# Designing a minibinder against a bacterial transporter

The binder covered a patch made of the target's N-terminal loop and a helical stretch near its C-terminus, a surface mixing small nonpolar side chains, a tryptophan and several charges. The target was a bacterial transporter, possibly a single domain of it, and the binder had 88 residues.

Target sequence: MTDPLHGVTLQTIVERLADEYGWEGLAQRVPVRCFQYDPSVQSSLKFLRKTPWARARVEALYVDLVTR

Starting binder: SNLFEFYKNLSPLKQKAFNKNMERLKKSGDSESEIKAILNRAVEKASKIPGMIPVVLVVFLKSKSAKEFEKEFNKLVKSAEEEIAAAQ

All structures and binding effects here came from computation, not experiment. Each mutant was made from, and compared with, the best design so far, called the baseline.

## 1. K62R

Lys62, in binder helix 4, formed a salt bridge with the target's Glu59. The K62R mutant looked like neither a better nor a worse binder in the prediction. Arginine kept the bridge, suggesting that either positive side chain could serve.

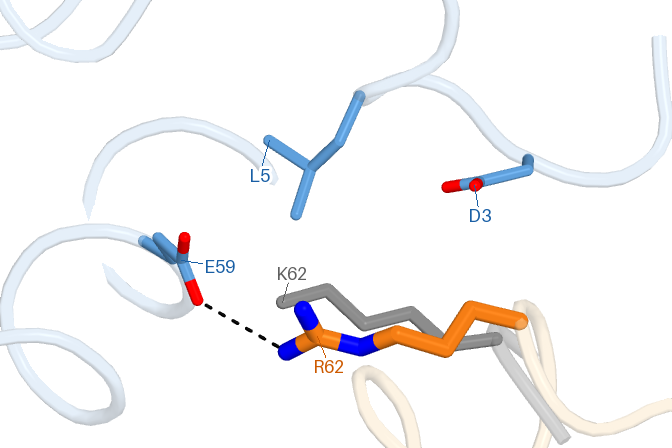
K62R near target Asp3, Leu5 and Glu59, with the old side chain gray, the new one orange and target residues blue. Here and below, any dashes link polar atoms that lie close in one sampled model; only those that persist from model to model count as bonds in the text.

## 2. L61E

Leu61, in binder helix 4, grazed the target's Thr2, Asp3 and Pro4. Adding L61E was predicted to make binding much weaker. Glutamate lay against Asp3, and binder Lys14 lost its packing against target Asp64. Replacing a nonpolar side chain with an acid beside another acid was probably costly.

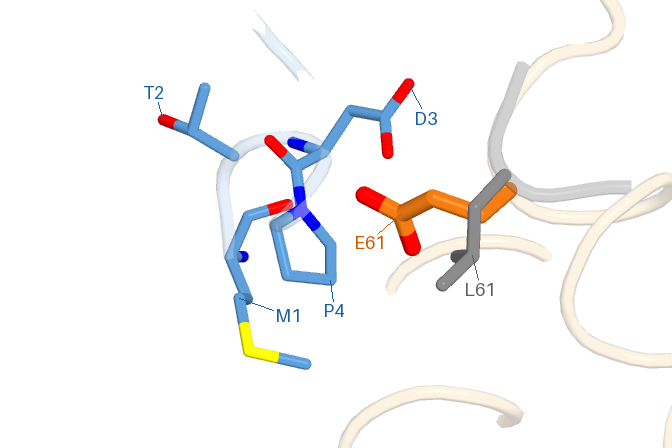
L61E with target Met1, Thr2, Asp3 and Pro4.

## 3. E83K

Glu83, in binder helix 5, rested against the target's Trp53. For the E83K mutant, the modelled interface bound worse. Lysine still touched Trp53, and binder Ser11 gained a hydrogen bond to the target's Thr67 backbone. However, binder Met52 and Ser79 lost contacts with Trp53, as did Leu76 with target Ala56. The charge reversal may have unsettled this region.

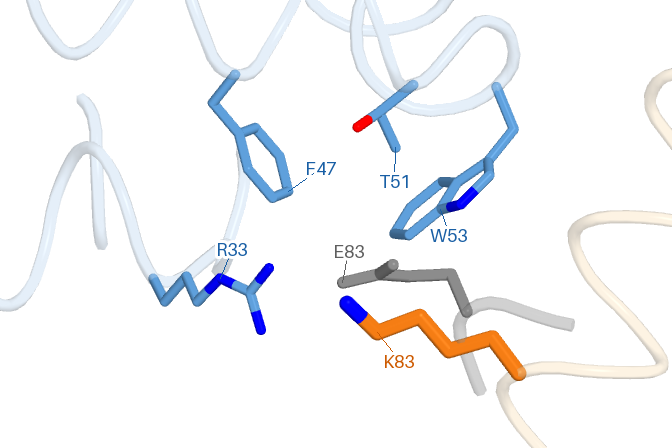
E83K with target Arg33, Phe47, Thr51 and Trp53.

## 4. R24T

Next came R24T, in binder helix 2, where arginine only brushed the target's Thr2. Predicted binding was essentially unaffected. Threonine made no lasting contact, so the arginine had probably contributed little.

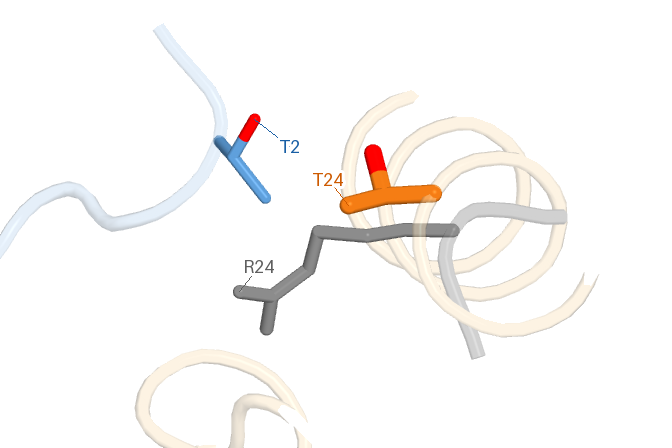
R24T with target Thr2.

## 5. P54I

Pro54, in binder helix 4, lightly touched the target's Ala60. The P54I mutant looked like a far worse binder in the model. Isoleucine packed against Ala60, so the contacts did not explain the loss. Proline may have shaped the helix's start, or isoleucine may have been too bulky.

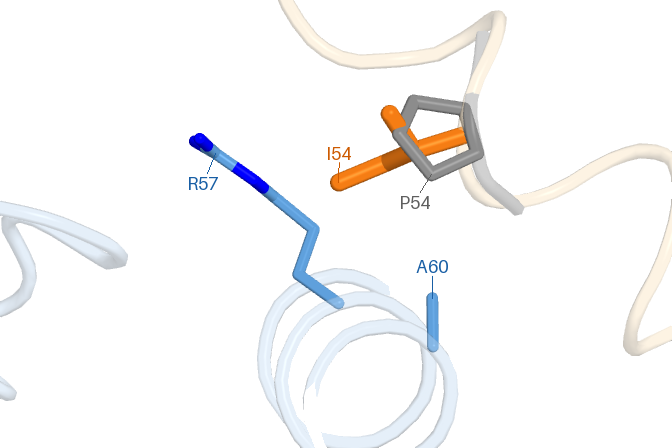
P54I with target Arg57 and Ala60.

## 6. L13Y

Leu13, in binder helix 2, lay against the target's Thr67. Introducing L13Y was expected to weaken binding. Tyrosine kept that contact and added none; perhaps its large ring fitted poorly, though the contacts left the cause unclear.

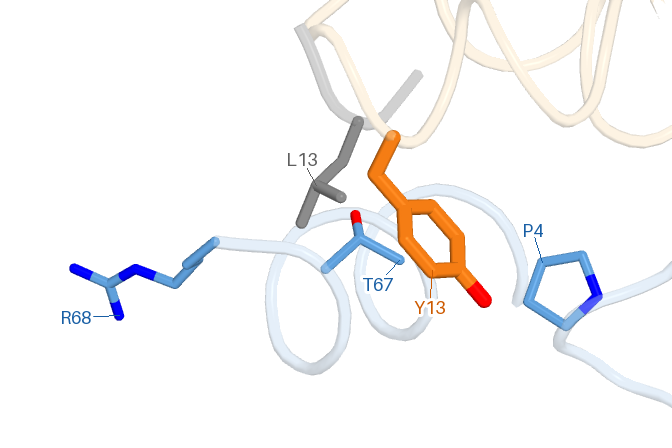
L13Y with target Pro4, Thr67 and Arg68.

## 7. A17L

Ala17, in binder helix 2, scarcely reached the target's Thr2. With A17L, the computed interface bound better, and this mutant became the baseline. Leucine packed against Thr2, while binder Ile49 and Ile84 gained contacts with target Trp53. The larger nonpolar side chain probably filled space beside the target's N-terminal loop and helped seat the binder.

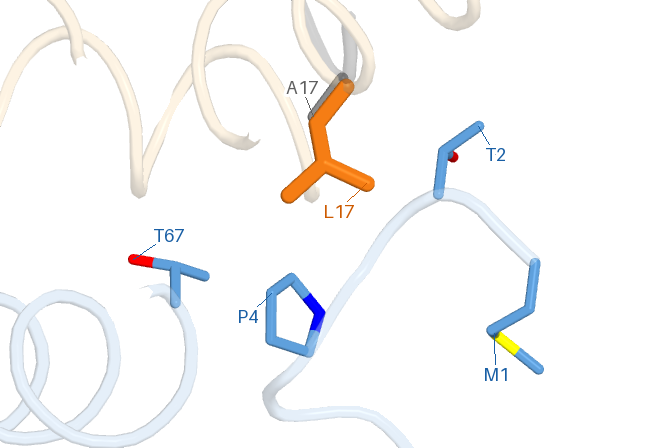
A17L with target Met1, Thr2, Pro4 and Thr67.

## 8. R24Q

R24Q replaced the binder arginine that skimmed the target's Thr2. It left predicted binding about the same. Glutamine's contact was equally faint, again suggesting a peripheral position.

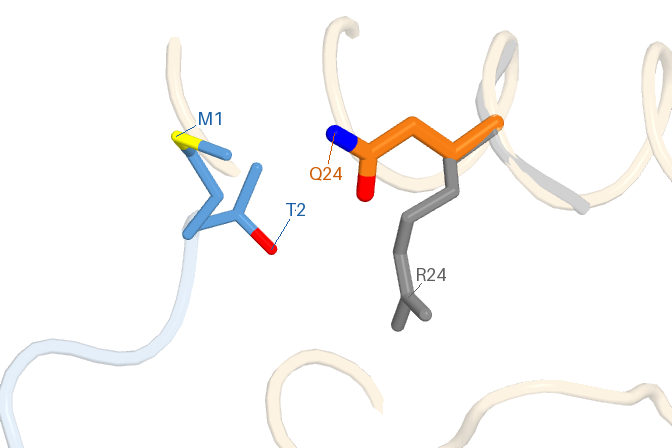
R24Q with target Met1 and Thr2.

## 9. E83F

In this baseline, binder Glu83 touched the target's Thr51 and Trp53. The E83F mutant was predicted to be neither a better nor a worse binder. Phenylalanine packed against Trp53 alone, and binder Ile49 and Ile84 lost their contacts with it. Any benefit from the aromatic ring may have been offset by those losses.

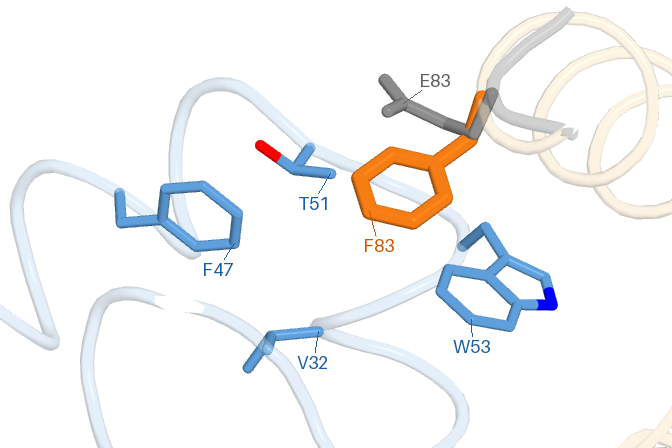
E83F with target Val32, Phe47, Thr51 and Trp53.

## 10. L17F

Binder Leu17 sat against the target's Thr2. Adding L17F was expected to make little difference to binding. Phenylalanine reached target Thr2, Pro4 and Thr67, while binder Ile84 lost contact with Trp53. The site apparently accepted a larger nonpolar group without rewarding it.

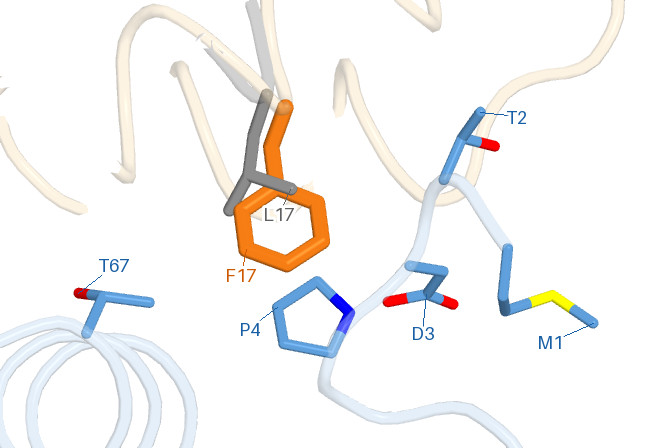
L17F with target Met1, Thr2, Asp3, Pro4 and Thr67.

## 11. L17E

L17E put an acid in place of the binder leucine touching target Thr2. The modelled interface bound far worse. Glutamate only grazed Met1 and Thr2, and binder Ile49 and Ile84 lost their packing with target Trp53. A charged group probably could not replace the nonpolar contact, particularly near the target's acidic Asp3.

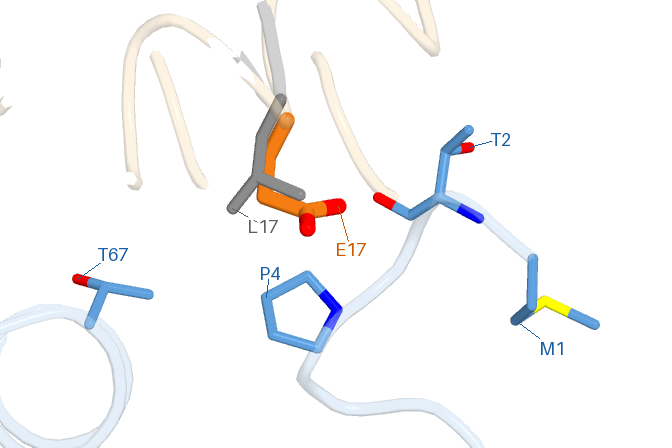
L17E with target Met1, Thr2, Pro4 and Thr67.

## 12. L13N

L13N changed the binder leucine resting on the target's Thr67. Computed binding was largely unaffected. Asparagine kept that packing and hydrogen-bonded to the backbone of target Thr67 and Arg68. Those bonds may merely have repaid the cost of shedding water and losing nonpolar surface.

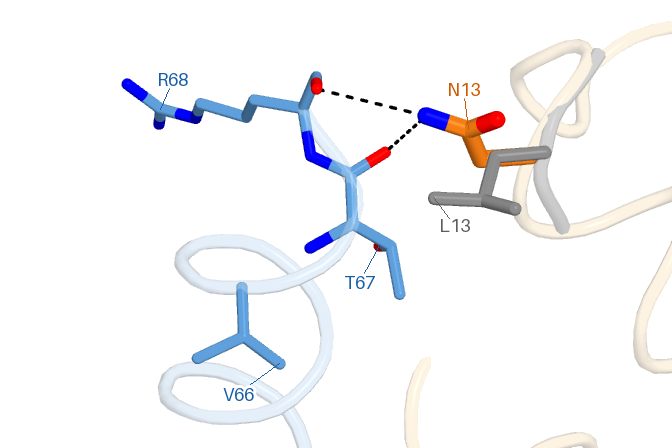
L13N with target Val66, Thr67 and Arg68.

## 13. V55M

Val55, in binder helix 4, nestled against the target's Ala56 and Arg57. The V55M mutant looked like a much poorer binder in the prediction. Methionine also reached target Trp53 and Ala60, but binder Leu76 lost contact with Pro52, and Ile84 with Trp53. The longer side chain probably crowded a snug site and displaced helix 5.

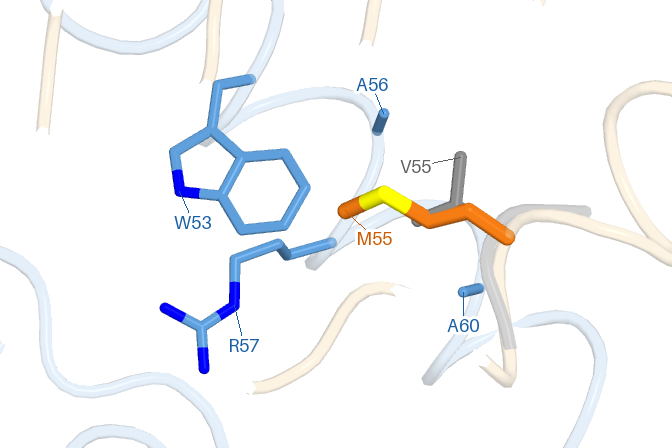
V55M with target Trp53, Ala56, Arg57 and Ala60.

## 14. L61R

Binder Leu61 now packed against the target's Pro4. Introducing L61R was predicted to weaken binding greatly. Arginine touched target Asp3 and Leu5 and formed a salt bridge with Asp3. Binder Lys20 traded packing on Thr2 for a hydrogen bond to Met1's backbone, Asn21 lost its hydrogen bond to Thr2, and Ile49 left Trp53. Since both charges fared badly here, leucine's nonpolar character seemed to matter more than charge pairing.

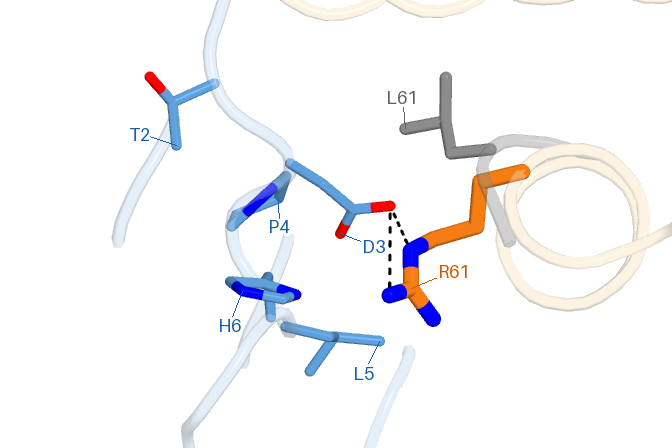
L61R with target Thr2, Asp3, Pro4, Leu5 and His6.

## 15. L17S

L17S swapped the binder leucine against target Thr2 for a small polar residue. For this mutant, the computed interface bound worse. Serine hardly reached Thr2, and the contacts of binder Ile49 and Ile84 with target Trp53 disappeared. Like alanine, it probably left the space underfilled.

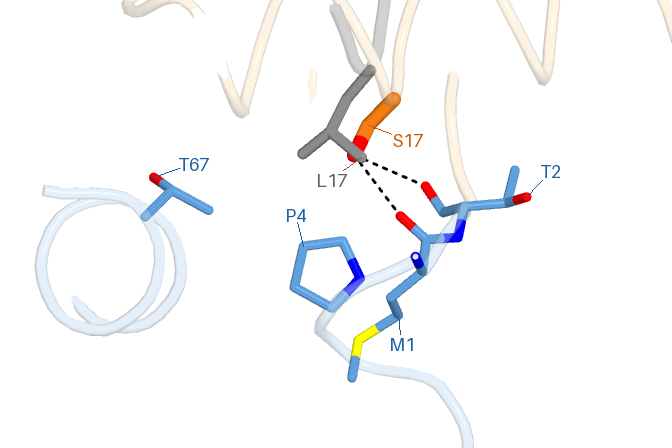
L17S with target Met1, Thr2, Pro4 and Thr67.

## 16. E83D

E83D shortened the binder acid lying against the target's Thr51 and Trp53. Predicted binding was enhanced, and A17L/E83D became the baseline. Aspartate packed against Trp53 and hydrogen-bonded to it. Binder Met52 shifted from target Trp53 to Arg57, while Asn21 lost its bond to Thr2 and Ile49 its contact with Trp53. The shorter side chain probably placed its carboxylate better for hydrogen bonding, which neither lysine nor phenylalanine had achieved.

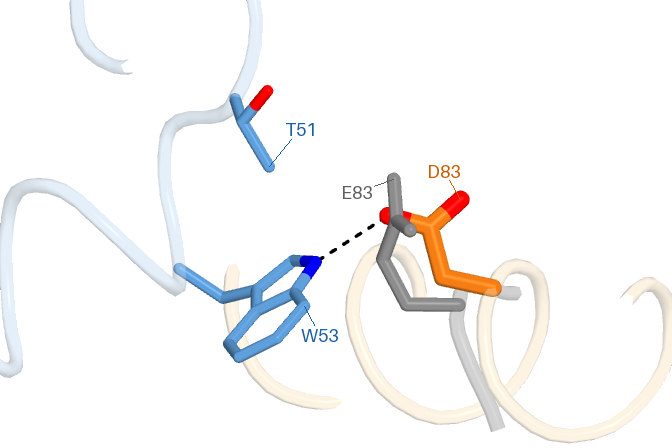
E83D with target Thr51 and Trp53.

## 17. S79G

Ser79, in binder helix 5, now only brushed the target's Pro52 and Trp53. The S79G mutant looked about as good as the baseline in the model. Glycine stayed faintly in touch with Trp53, suggesting that the serine side chain was dispensable in this setting.

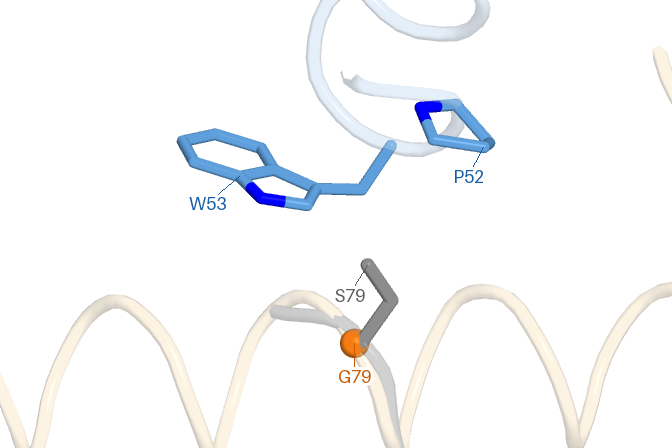
S79G with target Pro52 and Trp53.

## 18. L17P

In this baseline, binder Leu17 packed against the target's Pro4. Adding L17P was expected to leave binding much the same. Proline packed against target Thr2, and binder Lys14 gained contact with Thr67. Proline often disrupts helices, but here its nonpolar ring may have preserved enough packing.

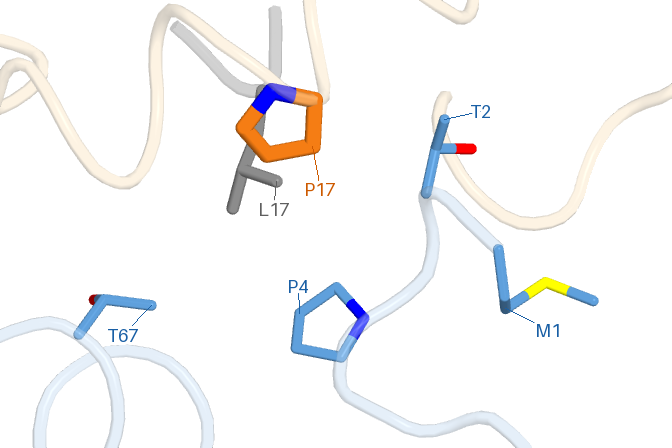
L17P with target Met1, Thr2, Pro4 and Thr67.

## The best design

The best design carried A17L/E83D. It was predicted to bind far better than the starting binder, and its interface was modelled with confidence.

Final binder: SNLFEFYKNLSPLKQKLFNKNMERLKKSGDSESEIKAILNRAVEKASKIPGMIPVVLVVFLKSKSAKEFEKEFNKLVKSAEEDIAAAQ

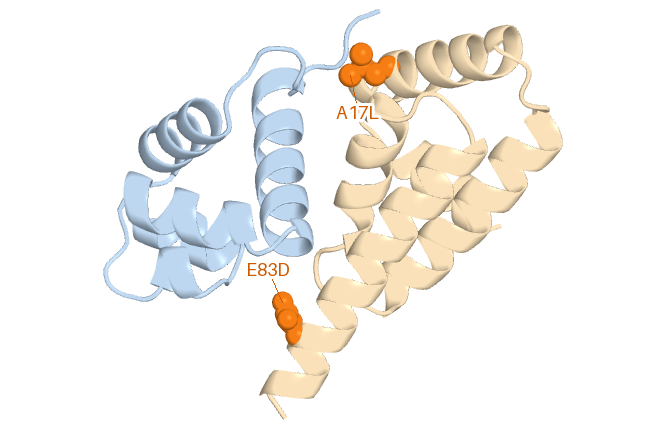
The final complex, with the target pale blue, the binder pale orange and the A17L/E83D side chains as orange spheres.

## What this target wants from a binder

The predictions favored nonpolar packing against the target's N-terminal loop. At binder position 17, leucine did better than alanine, with phenylalanine and proline comparable to leucine. Position 61 preferred leucine to either charge.

Along the target's helical stretch, they favored keeping compact Pro54 and Val55 in the binder. Aspartate was the best residue tried at position 83, where it hydrogen-bonded to target Trp53. Position 62 paired with target Glu59 as either lysine or arginine, and position 13 met target Thr67 as either leucine or asparagine. Positions 24 and 79 tolerated the changes tried.

Other binder residues supported the final interface but were never varied. Lys14 formed a salt bridge with target Asp64, Gly51 and Met52 met Arg57, Val58 covered Glu59 and Ala60, Leu76 touched Pro52, and Ala80 touched Trp53.

The predictions argued against charge at binder position 61, glutamate or serine at 17, lysine at 83, and extra bulk at 13, 54 or 55. New contacts alone, even a salt bridge, did not guarantee better predicted binding.